# Engineering an antibody Fv against a VacJ-like protein

The target is a VacJ-like protein from Neisseriaceae.

Target sequence: MYFVDRTAVVLKPTQRFLDWLKSTDDNLPELTLEQMRSNCSVFLVPEFDAPEAVVAYFDERYRQIFEAEISAWEVEKKDWPQDMGLQAFWEFFDVEIHDSVFDLDDESIKVEPVVDNMM

Starting heavy chain (HC) and light chain (LC), each numbered sequentially: VH: EVQLVESGGGLVQPGRSLRLSCTASGFEFKDRWMSWVRQAPGKGLEWVAEIMETIDIAHTEYAESVKGRFTISRDDSKSIVYLQMNSLRTEDTALYYCTRWRMINLKKVGVPTSFMDVWGKGTTVTVSS VL: DIQMTQSPSSVSASVGDRVTITCRASQSIRNYLNWYQQKPGKAPKLLIYAASRLSSGVPSRFSGSGSGTDFTLTISSLQPEDFASYFCQQNSRRVTTFGGGTKVEME

Predicted starting complex, target first:
Amino acid sequence: MYFVDRTAVVLKPTQRFLDWLKSTDDNLPELTLEQMRSNCSVFLVPEFDAPEAVVAYFDERYRQIFEAEISAWEVEKKDWPQDMGLQAFWEFFDVEIHDSVFDLDDESIKVEPVVDNMM
Amino acid sequence: EVQLVESGGGLVQPGRSLRLSCTASGFEFKDRWMSWVRQAPGKGLEWVAEIMETIDIAHTEYAESVKGRFTISRDDSKSIVYLQMNSLRTEDTALYYCTRWRMINLKKVGVPTSFMDVWGKGTTVTVSS
Amino acid sequence: DIQMTQSPSSVSASVGDRVTITCRASQSIRNYLNWYQQKPGKAPKLLIYAASRLSSGVPSRFSGSGSGTDFTLTISSLQPEDFASYFCQQNSRRVTTFGGGTKVEME
């Protein structure tokens, strides 16, 4: 078992995100916030002394994250939110911060670059 | 236009070495996961090796059939992937393709998934006495 | 390594036929399975990823199904341009492996 020198940040969609998502797709009638949150994106970030520094880290990088999260729901760009600014980002997402990260596996972590989700 | 162009194939005797090159163009090459896949005449596809750039180190994997003999490497400044093939055997005779991986993360699918989205035309390696 | 057993190795069919190709993994690969088409003298081209998702530009007559160990590629009504070889690929672990291929030929 290995300690990982990263903080895990769970990016949790809010009711605002779900309401917007349902507005883009009439065929999404049974999706609940609990279902959206059952498989959240988790971001490994540098270790920081306080939660405010984690927020600042996201503030500097938020647009790419916002676009990646929206495109992961396969929403066409024409239907993306008109306001994708920083305030909107923090209306769409909450964070859950976890400082104790351990790797239980004996094989090295495999990493792949994240590129555009649109085919 | 996204392209992968392989070169360096040829006819060599068993036990000799060759180095294949794959020149990438038309996309941001840095950090892209790249592989070599080979196809023996009249046979199926066999993955050979892969390389990705991590923040601190290159990460490589090899098929068991080539481990210890083949080395994959890259030069991001030139957008080139290499395959150094040592101690060649007749079983290594094949058309060698360079491939680019693409990872997508779609919530409706439930898991991230990866596939080879761009293939070159290949370069032929013939290992014969 | 995970072995991928693909069947049949070849099939003779006519335009308009329904063609079914299967892949079986030696252990569970969940839905980490891709399908590629290779026409003679050409490089392979992605058809399906994540077992069932069509790649951009792939006609709707192609479909994929399955999860775990058993997977199926179906061509609902074979067209002249569909005579080709088809390969499954698993990518659920550090190494990736291909099935042996299925050659779809004109009867």

All structures here are computed models, and the binding outcomes drawn from them are predictions rather than measurements.

## Variant 1

The starting design is the first template, and it receives HC M52->W / HC K108->M / HC F115->W / LC R53->N. In the template, HC M52 lies against target K110, V111 and E112, while HC K108 grazes target D25, A72, W73 and E74. HC F115 rests on target M119, and LC R53 forms a salt bridge with target E74.

It seems from the prediction that this variant binds the target less strongly than the template. It has no reliable bound structure, so the cause is uncertain. Losing the salt bridge and crowding the interface with tryptophans are both plausible.

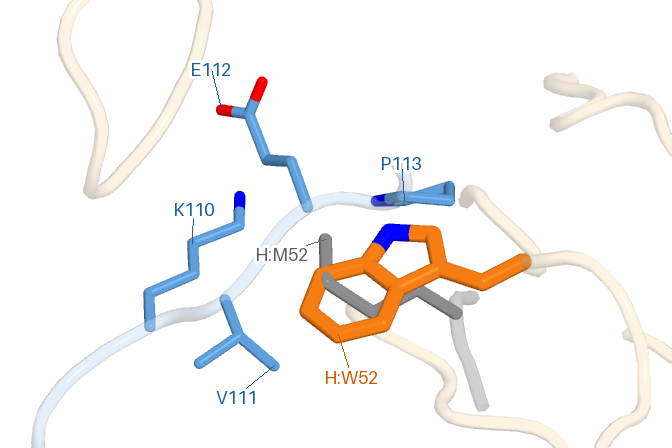
HC M52->W is shown near target K110, V111, E112 and P113, with the old side chain gray, the new one orange and the target residues blue. Throughout, dashed lines are the polar contacts of just the one model drawn; a bond that most other predictions lack is treated as absent in the text.

## Variant 2

The replacements are HC D31->S / HC R32->N / HC N105->Y / LC R53->Y. In CDR-H1, D31 and R32 lightly touch target P113, and HC R32 also reaches target V115. The backbone of HC N105 hydrogen-bonds to target N117, and LC R53 pairs with target E74.

Here the replacements sharply lower predicted binding. The model cannot place the antibody with confidence. The charge pair with target E74 is again removed, and tyrosine may be too large at HC 105, but these effects cannot be separated.

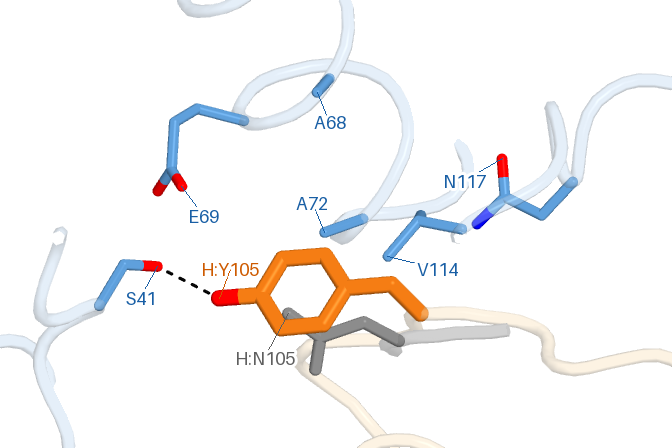
HC N105->Y is shown with nearby target residues, including S41, A72, V114 and N117.

## Variant 3

This variant carries HC M52->Q / HC M103->F / HC I104->V / HC N105->I. HC M52 covers target K110 through E112. Along CDR-H3, M103 contacts target E112 and V114, while HC I104 and the backbone of HC N105 meet target N117.

As far as predicted binding goes, the combination is highly detrimental. No dependable pose emerges. A rigid ring at HC 103 or a polar amide at HC 52 may fit poorly where a flexible, nonpolar methionine sat.

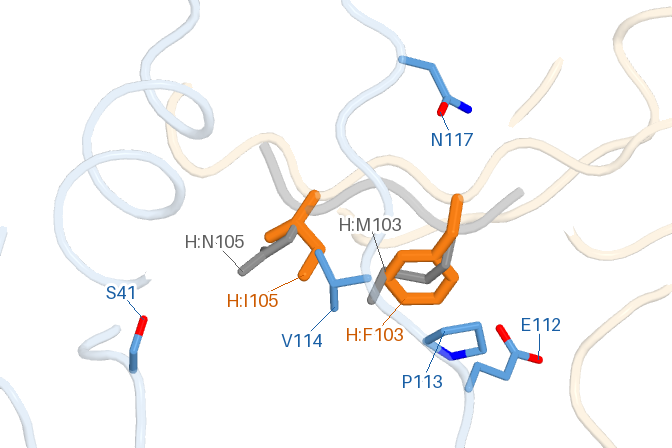
HC M103->F / HC N105->I is shown with target S41, E112, P113, V114 and N117.

## Variant 4

Next comes HC R32->T / HC W33->Y / HC G110->K / LC R94->Y. HC R32 skims target P113 and V115, HC W33 lies against target K110 and E112, and the HC G110 backbone hydrogen-bonds to target N39. LC R94, in CDR-L3, makes a salt bridge to target E107 and a hydrogen bond to the backbone of target S108.

Against the target, this set is predicted to make for a much worse binder. Its placement is uncertain, but tyrosine cannot supply the charge of LC R94, which may account for part of the loss.

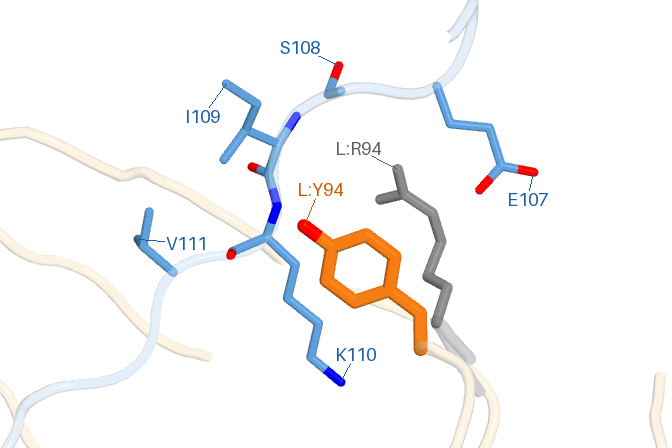
LC R94->Y is laid onto the template's pose beside target E107 through V111.

## Variant 5

The replacements are HC W33->L / HC T54->L / HC S114->W / LC S55->Q. HC W33 contacts target K110 and E112, and HC S114 hydrogen-bonds to that same glutamate. HC T54 only brushes target V111, as LC S55 does target M119.

It seems that this variant binds far less strongly than the template in the model, and its contacts cannot be assigned. One suspect is HC S114->W, which puts a large ring where a small hydroxyl group meets a carboxylate.

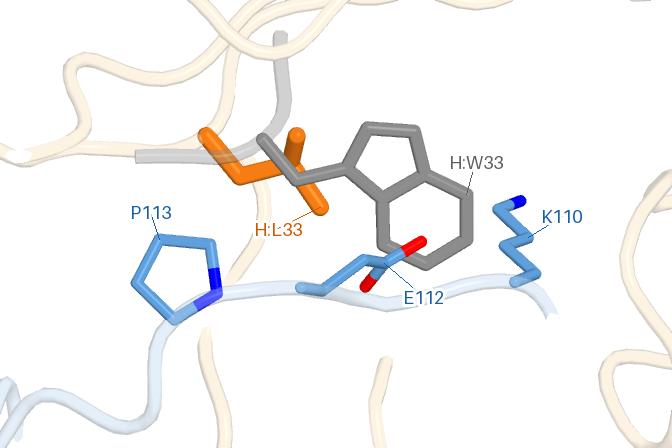
HC W33->L is shown with target K110, E112 and P113.

## Variant 6

The pair HC T54->P / HC S114->Y alters a CDR-H2 residue at the edge of target V111 and the serine that bonds to target E112.

Here the pair greatly lowers computed binding, leaving no trustworthy pose. The result fits a shortage of room at HC 114, although proline could also distort CDR-H2.

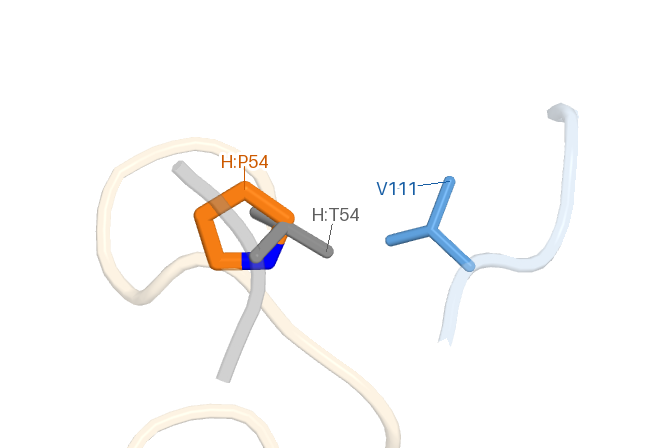
HC T54->P is shown beside target V111.

## Variant 7

This variant combines HC R32->Y / HC N105->I / HC K108->S. HC R32 has glancing contact with target P113 and V115, as HC K108 has with target D25 and A72 through E74. HC N105 bonds through its backbone to target N117.

As far as binding the target goes, the combination is predicted to be detrimental. No bound arrangement is well defined, and the template's contacts do not explain the loss.

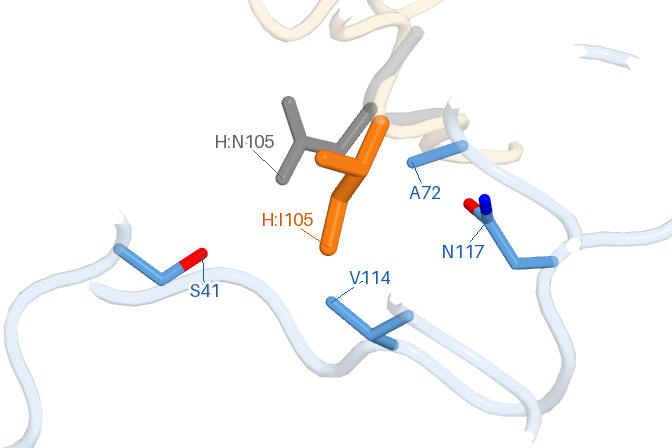
HC N105->I is shown with target S41, A72, V114 and N117.

## Variant 8

The replacements are HC E50->L / HC G110->D / LC N91->S. HC E50 forms a salt bridge with target K110, and the HC G110 backbone bonds to target N39. LC N91 has no persistent contact.

Against the target, these changes make for a far worse binder in the prediction. With no reliable pose, a reasonable inference is that leucine deprives target K110 of its charge partner, though the other replacements may contribute.

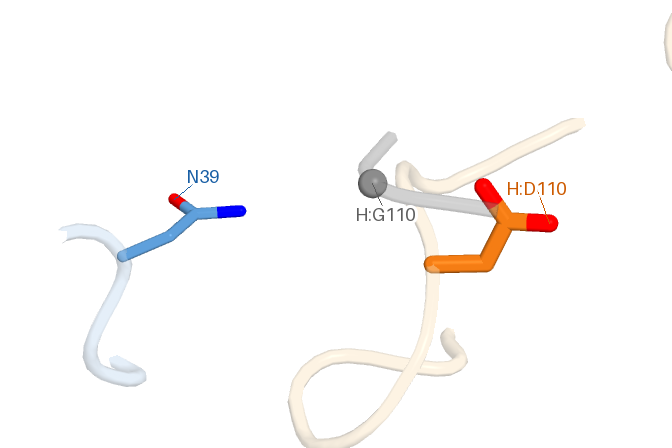
HC G110->D is laid onto the template's pose near target N39.

## Variant 9

The template, still the starting design, receives HC R32->Y / HC M103->L. HC R32 just reaches target P113 and V115, and HC M103 rests against target E112 and V114.

It seems that the modeled variant binds the target more strongly than the template, and it becomes the new template. HC Y32 now settles against target V115, while HC L103 keeps the methionine's partners. Elsewhere, HC K108 gains contact with target W73, and LC S56 leaves target M119. The ring probably suits the nonpolar valine, and leucine may fill its site with less flexibility, but neither replacement is tested alone.

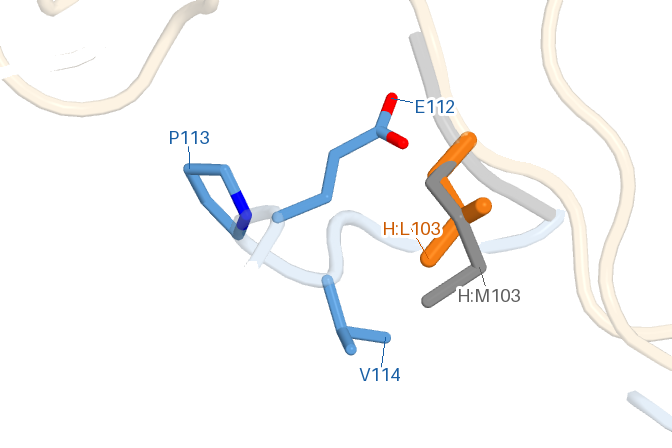
HC M103->L is shown with target E112, P113 and V114.

## Variant 10

This variant carries HC W33->L / HC L103->M / HC S114->W / LC S55->Q. The three HC residues converge on target E112, with HC S114 supplying a hydrogen bond. HC W33 also meets target K110, HC L103 meets target V114, and LC S55 grazes target M119.

Here the set lowers predicted binding steeply, and the pose is unresolved. Every variant with an aromatic residue at HC 114 has now fared badly, which strengthens the case for crowding without proving it.

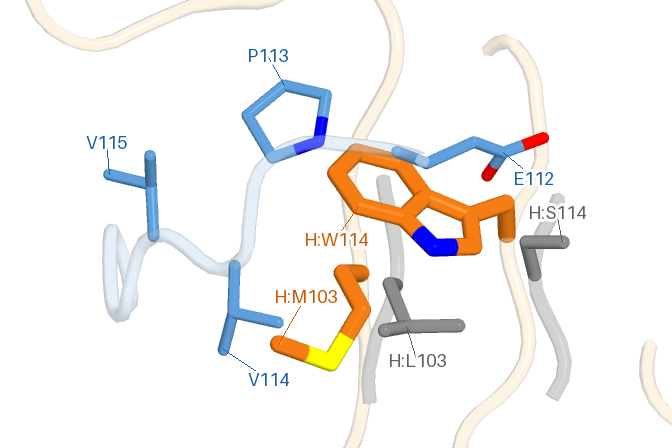
HC L103->M / HC S114->W is shown with target E112 through V115.

## Variant 11

The replacements are HC N105->L / HC K107->V / HC K108->H / LC R94->D. HC K107 hydrogen-bonds to target S41 and the backbones of target N39 and A72, and lies against target A72 and W73. HC N105 bonds to target N117, HC K108 touches target W73, and LC R94 holds target E107 and S108.

As far as computed binding goes, this set is severely detrimental. No convincing complex results. Valine cannot make the lysine's side-chain hydrogen bonds, and aspartate at LC 94 would probably repel target E107.

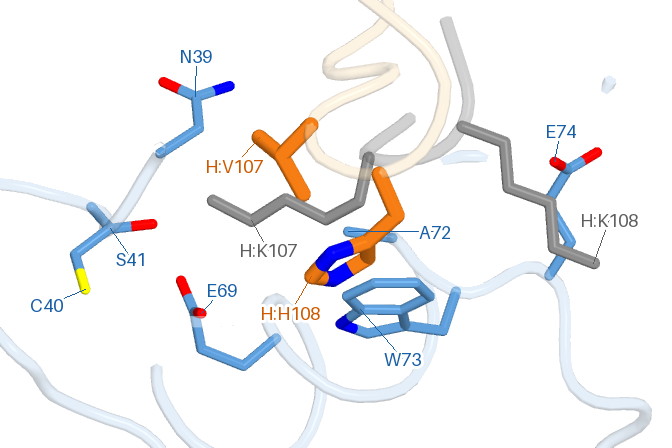
HC K107->V / HC K108->H is laid onto the template's pose near target N39, S41, E69, A72, W73 and E74.

## Variant 12

Next is HC W33->L / HC K108->S / HC P112->S. HC W33 contacts target K110 and E112, HC K108 leans on target W73, and HC P112 has no lasting contact.

Against the target, these replacements are predicted to make for a better binder, and all are carried forward. HC S108 lies against target W73 and E74, hydrogen-bonds to the glutamate, and pairs backbone to backbone with target A72. HC L33 retains only target E112. LC R53 adds packing against target E74, while HC L106 loses target N117.

The small serine plausibly lets the loop approach more closely. It also appears in variant 7, however, so any benefit depends on its companions.

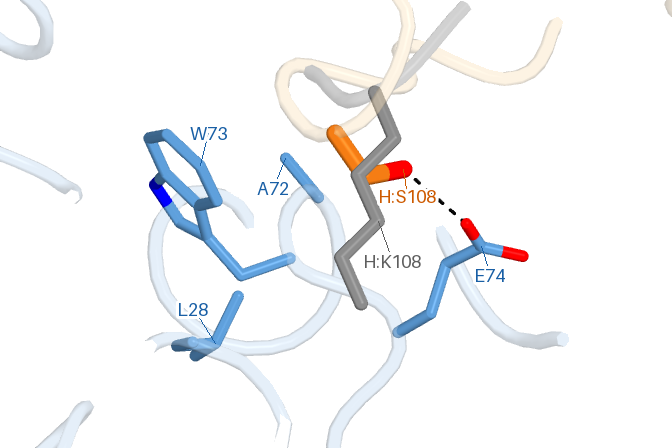
HC K108->S is shown with target L28, A72, W73 and E74.

## Variant 13

This variant carries HC Y32->F / HC R102->Y / HC I104->R / LC R53->K. HC Y32 rests on target V115 and HC I104 on target N117. HC R102 forms a salt bridge with target D116, and LC R53 both pairs with and lies along target E74.

It seems from the model that this variant binds much less strongly than the template. HC F32 keeps its contact, and LC K53 keeps the salt bridge but not the packing. HC Y102 touches target V115 in place of the charge pair, HC R104 makes only glancing contacts, and HC S108 loses its backbone bond to target A72. The lost charge at HC 102 and weaker packing at HC 104 are likely contributors.

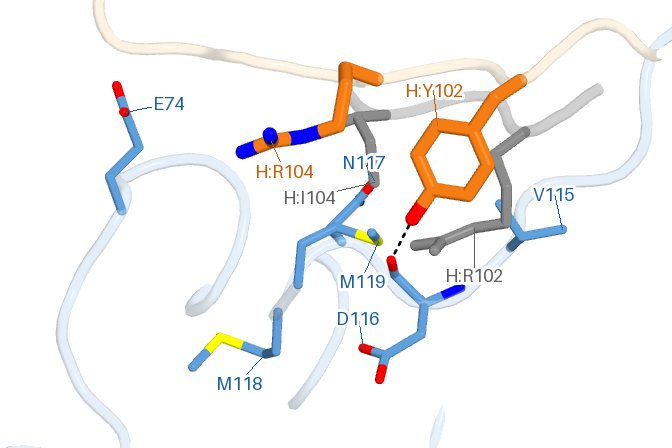
HC R102->Y / HC I104->R is shown with target E74 and V115 through M119.

## Variant 14

The replacements are HC M52->L / HC N105->I / HC G110->P / LC S55->Q. In this template, HC M52 contacts target P113, the HC N105 backbone bonds to target N117, and HC G110 only skims target N39. LC S55 has no consistent partner.

Here the set raises predicted binding, and the variant becomes the template. HC L52 covers target V111 as well as P113. HC I105 preserves the backbone bond and adds contact with target V114. HC P110 and LC Q55 merely brush target N39 and M119, respectively.

Better nonpolar packing may outweigh the losses, which are the HC S108 bond to target A72 and the packing of HC L103 on target E112 and of LC R53 on target E74. Variants 3 and 7 show that isoleucine at HC 105 does not guarantee a gain.

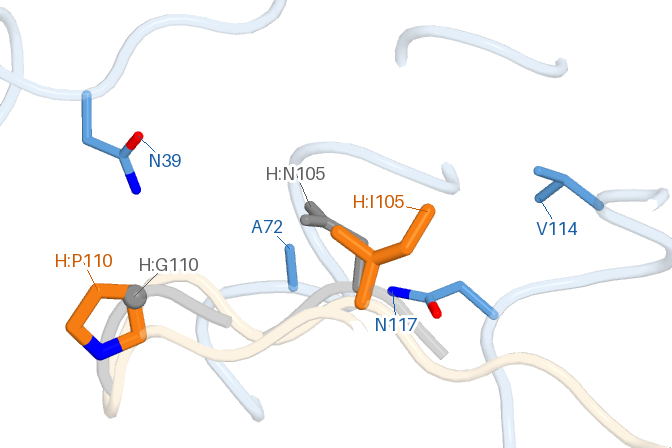
HC N105->I / HC G110->P is shown with target N39, A72, V114 and N117.

## Variant 15

This variant combines HC H59->W / HC I104->Y / HC K107->S / LC R53->H. HC H59 touches target K110, and HC I104 touches target N117 and M119. HC K107 engages target N39, S41, A72 and W73, while LC R53 pairs with target E74.

As far as modeled binding goes, the combination is strongly detrimental. HC S107 keeps target A72 and W73 but loses the bonds to target N39 and S41, and LC H53 makes no salt bridge. HC W59 still meets target K110, though LC R94 no longer does. HC Y104 adds target M118, and HC L103 regains target E112. The added packing apparently cannot repay the lost polar interactions.

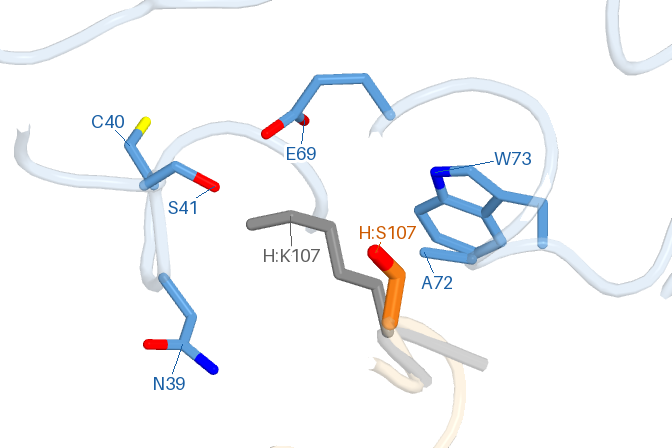
HC K107->S is shown with target N39, C40, S41, E69, A72 and W73.

## Variant 16

The pair HC K107->R / HC V109->G changes the lysine that spans target N39, S41, A72 and W73, along with a valine that grazes target E74.

Against the target, the pair is expected to make for a worse binder. HC R107 reproduces the lysine's contacts, HC G109 has no stable contact, and HC L103 regains target E112, so the contacts offer little explanation. Arginine may fit less comfortably, or glycine may loosen the loop.

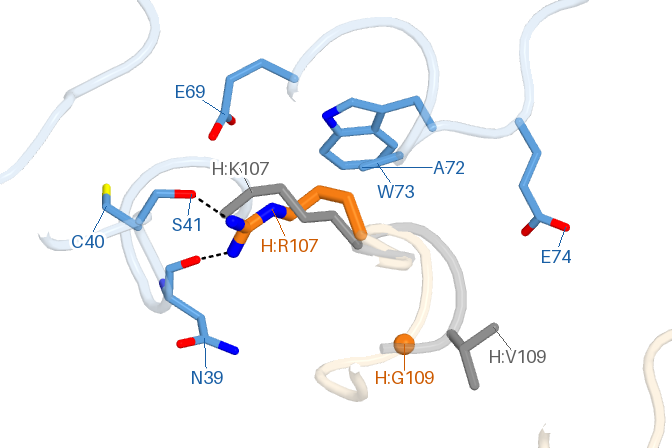
HC K107->R / HC V109->G is shown near target N39, S41, E69, A72, W73 and E74.

## Variant 17

The replacements are HC R102->K / HC I104->V / LC N31->L / LC Y32->N. HC R102 pairs with target D116 and bonds to the backbone of target M118. HC I104 contacts target N117 and M119. Neither LC residue, both in CDR-L1, steadily touches the target.

It seems from the prediction that this variant binds more strongly than the template, and its replacements are kept. HC K102 retains the arginine's interactions and adds a bond to the backbone of target D116. HC V104 touches only target M119, and the new LC residues remain out of steady contact. HC S108 recovers its bond to target A72 and LC R53 its packing on target E74, while HC F115 loses target M119. Smaller side chains may let CDR-H3 seat better, although an indirect LC effect is possible.

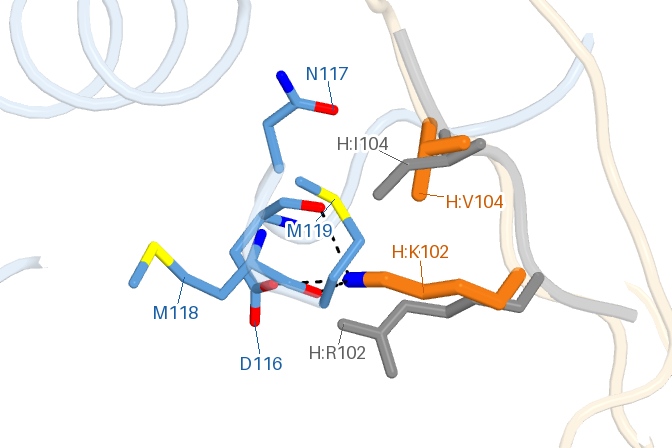
HC R102->K / HC I104->V is shown with target D116 through M119.

## The resulting design

Variant 17 is the best design overall, with a confidently modeled interface and predicted binding far better than that of the start. It accumulates the replacements of variants 9, 12, 14 and 17. These include everything in variant 7, so a replacement from an unsuccessful group can still belong in an improved design.

Final sequences: VH: EVQLVESGGGLVQPGRSLRLSCTASGFEFKDYLMSWVRQAPGKGLEWVAEILETIDIAHTEYAESVKGRFTISRDDSKSIVYLQMNSLRTEDTALYYCTRWKLVILKSVPVSTSFMDVWGKGTTVTVSS VL: DIQMTQSPSSVSASVGDRVTITCRASQSIRLNLNWYQQKPGKAPKLLIYAASRLQSGVPSRFSGSGSGTDFTLTISSLQPEDFASYFCQQNSRRVTTFGGGTKVEME

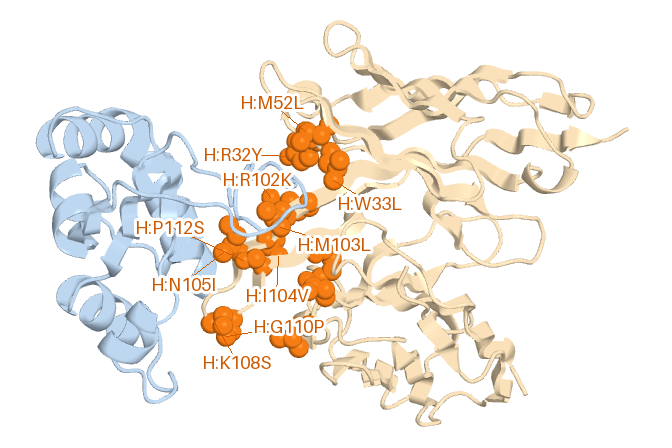
The whole final complex is shown with the target pale blue, the binder pale orange and the side chains that differ from the start as orange spheres.

## What this target wants from a binder

The predictions favor complementary charges at the target's charged residues: LC R94 for target E107, HC E50 for target K110, LC R53 for target E74, and a basic residue at HC 102, lysine in the best design, for target D116. They also favor lysine at HC 107, which in the final model bonds to target N39, S41 and A72 and pairs with target E69.

Along target V111 through M119, the favored combination has moderately sized nonpolar side chains, with leucine at HC 33, 52, 103 and 106, valine at HC 104 and isoleucine at HC 105, plus tyrosine at HC 32 against target V115. Small serines at HC 108 and 114 supply hydrogen bonds to target E74 and E112.

The predictions disfavor variants that remove the charge partners, shorten HC 107, or place aromatic rings at HC 114. Because every replacement is made in a group, these preferences are best supported as combinations.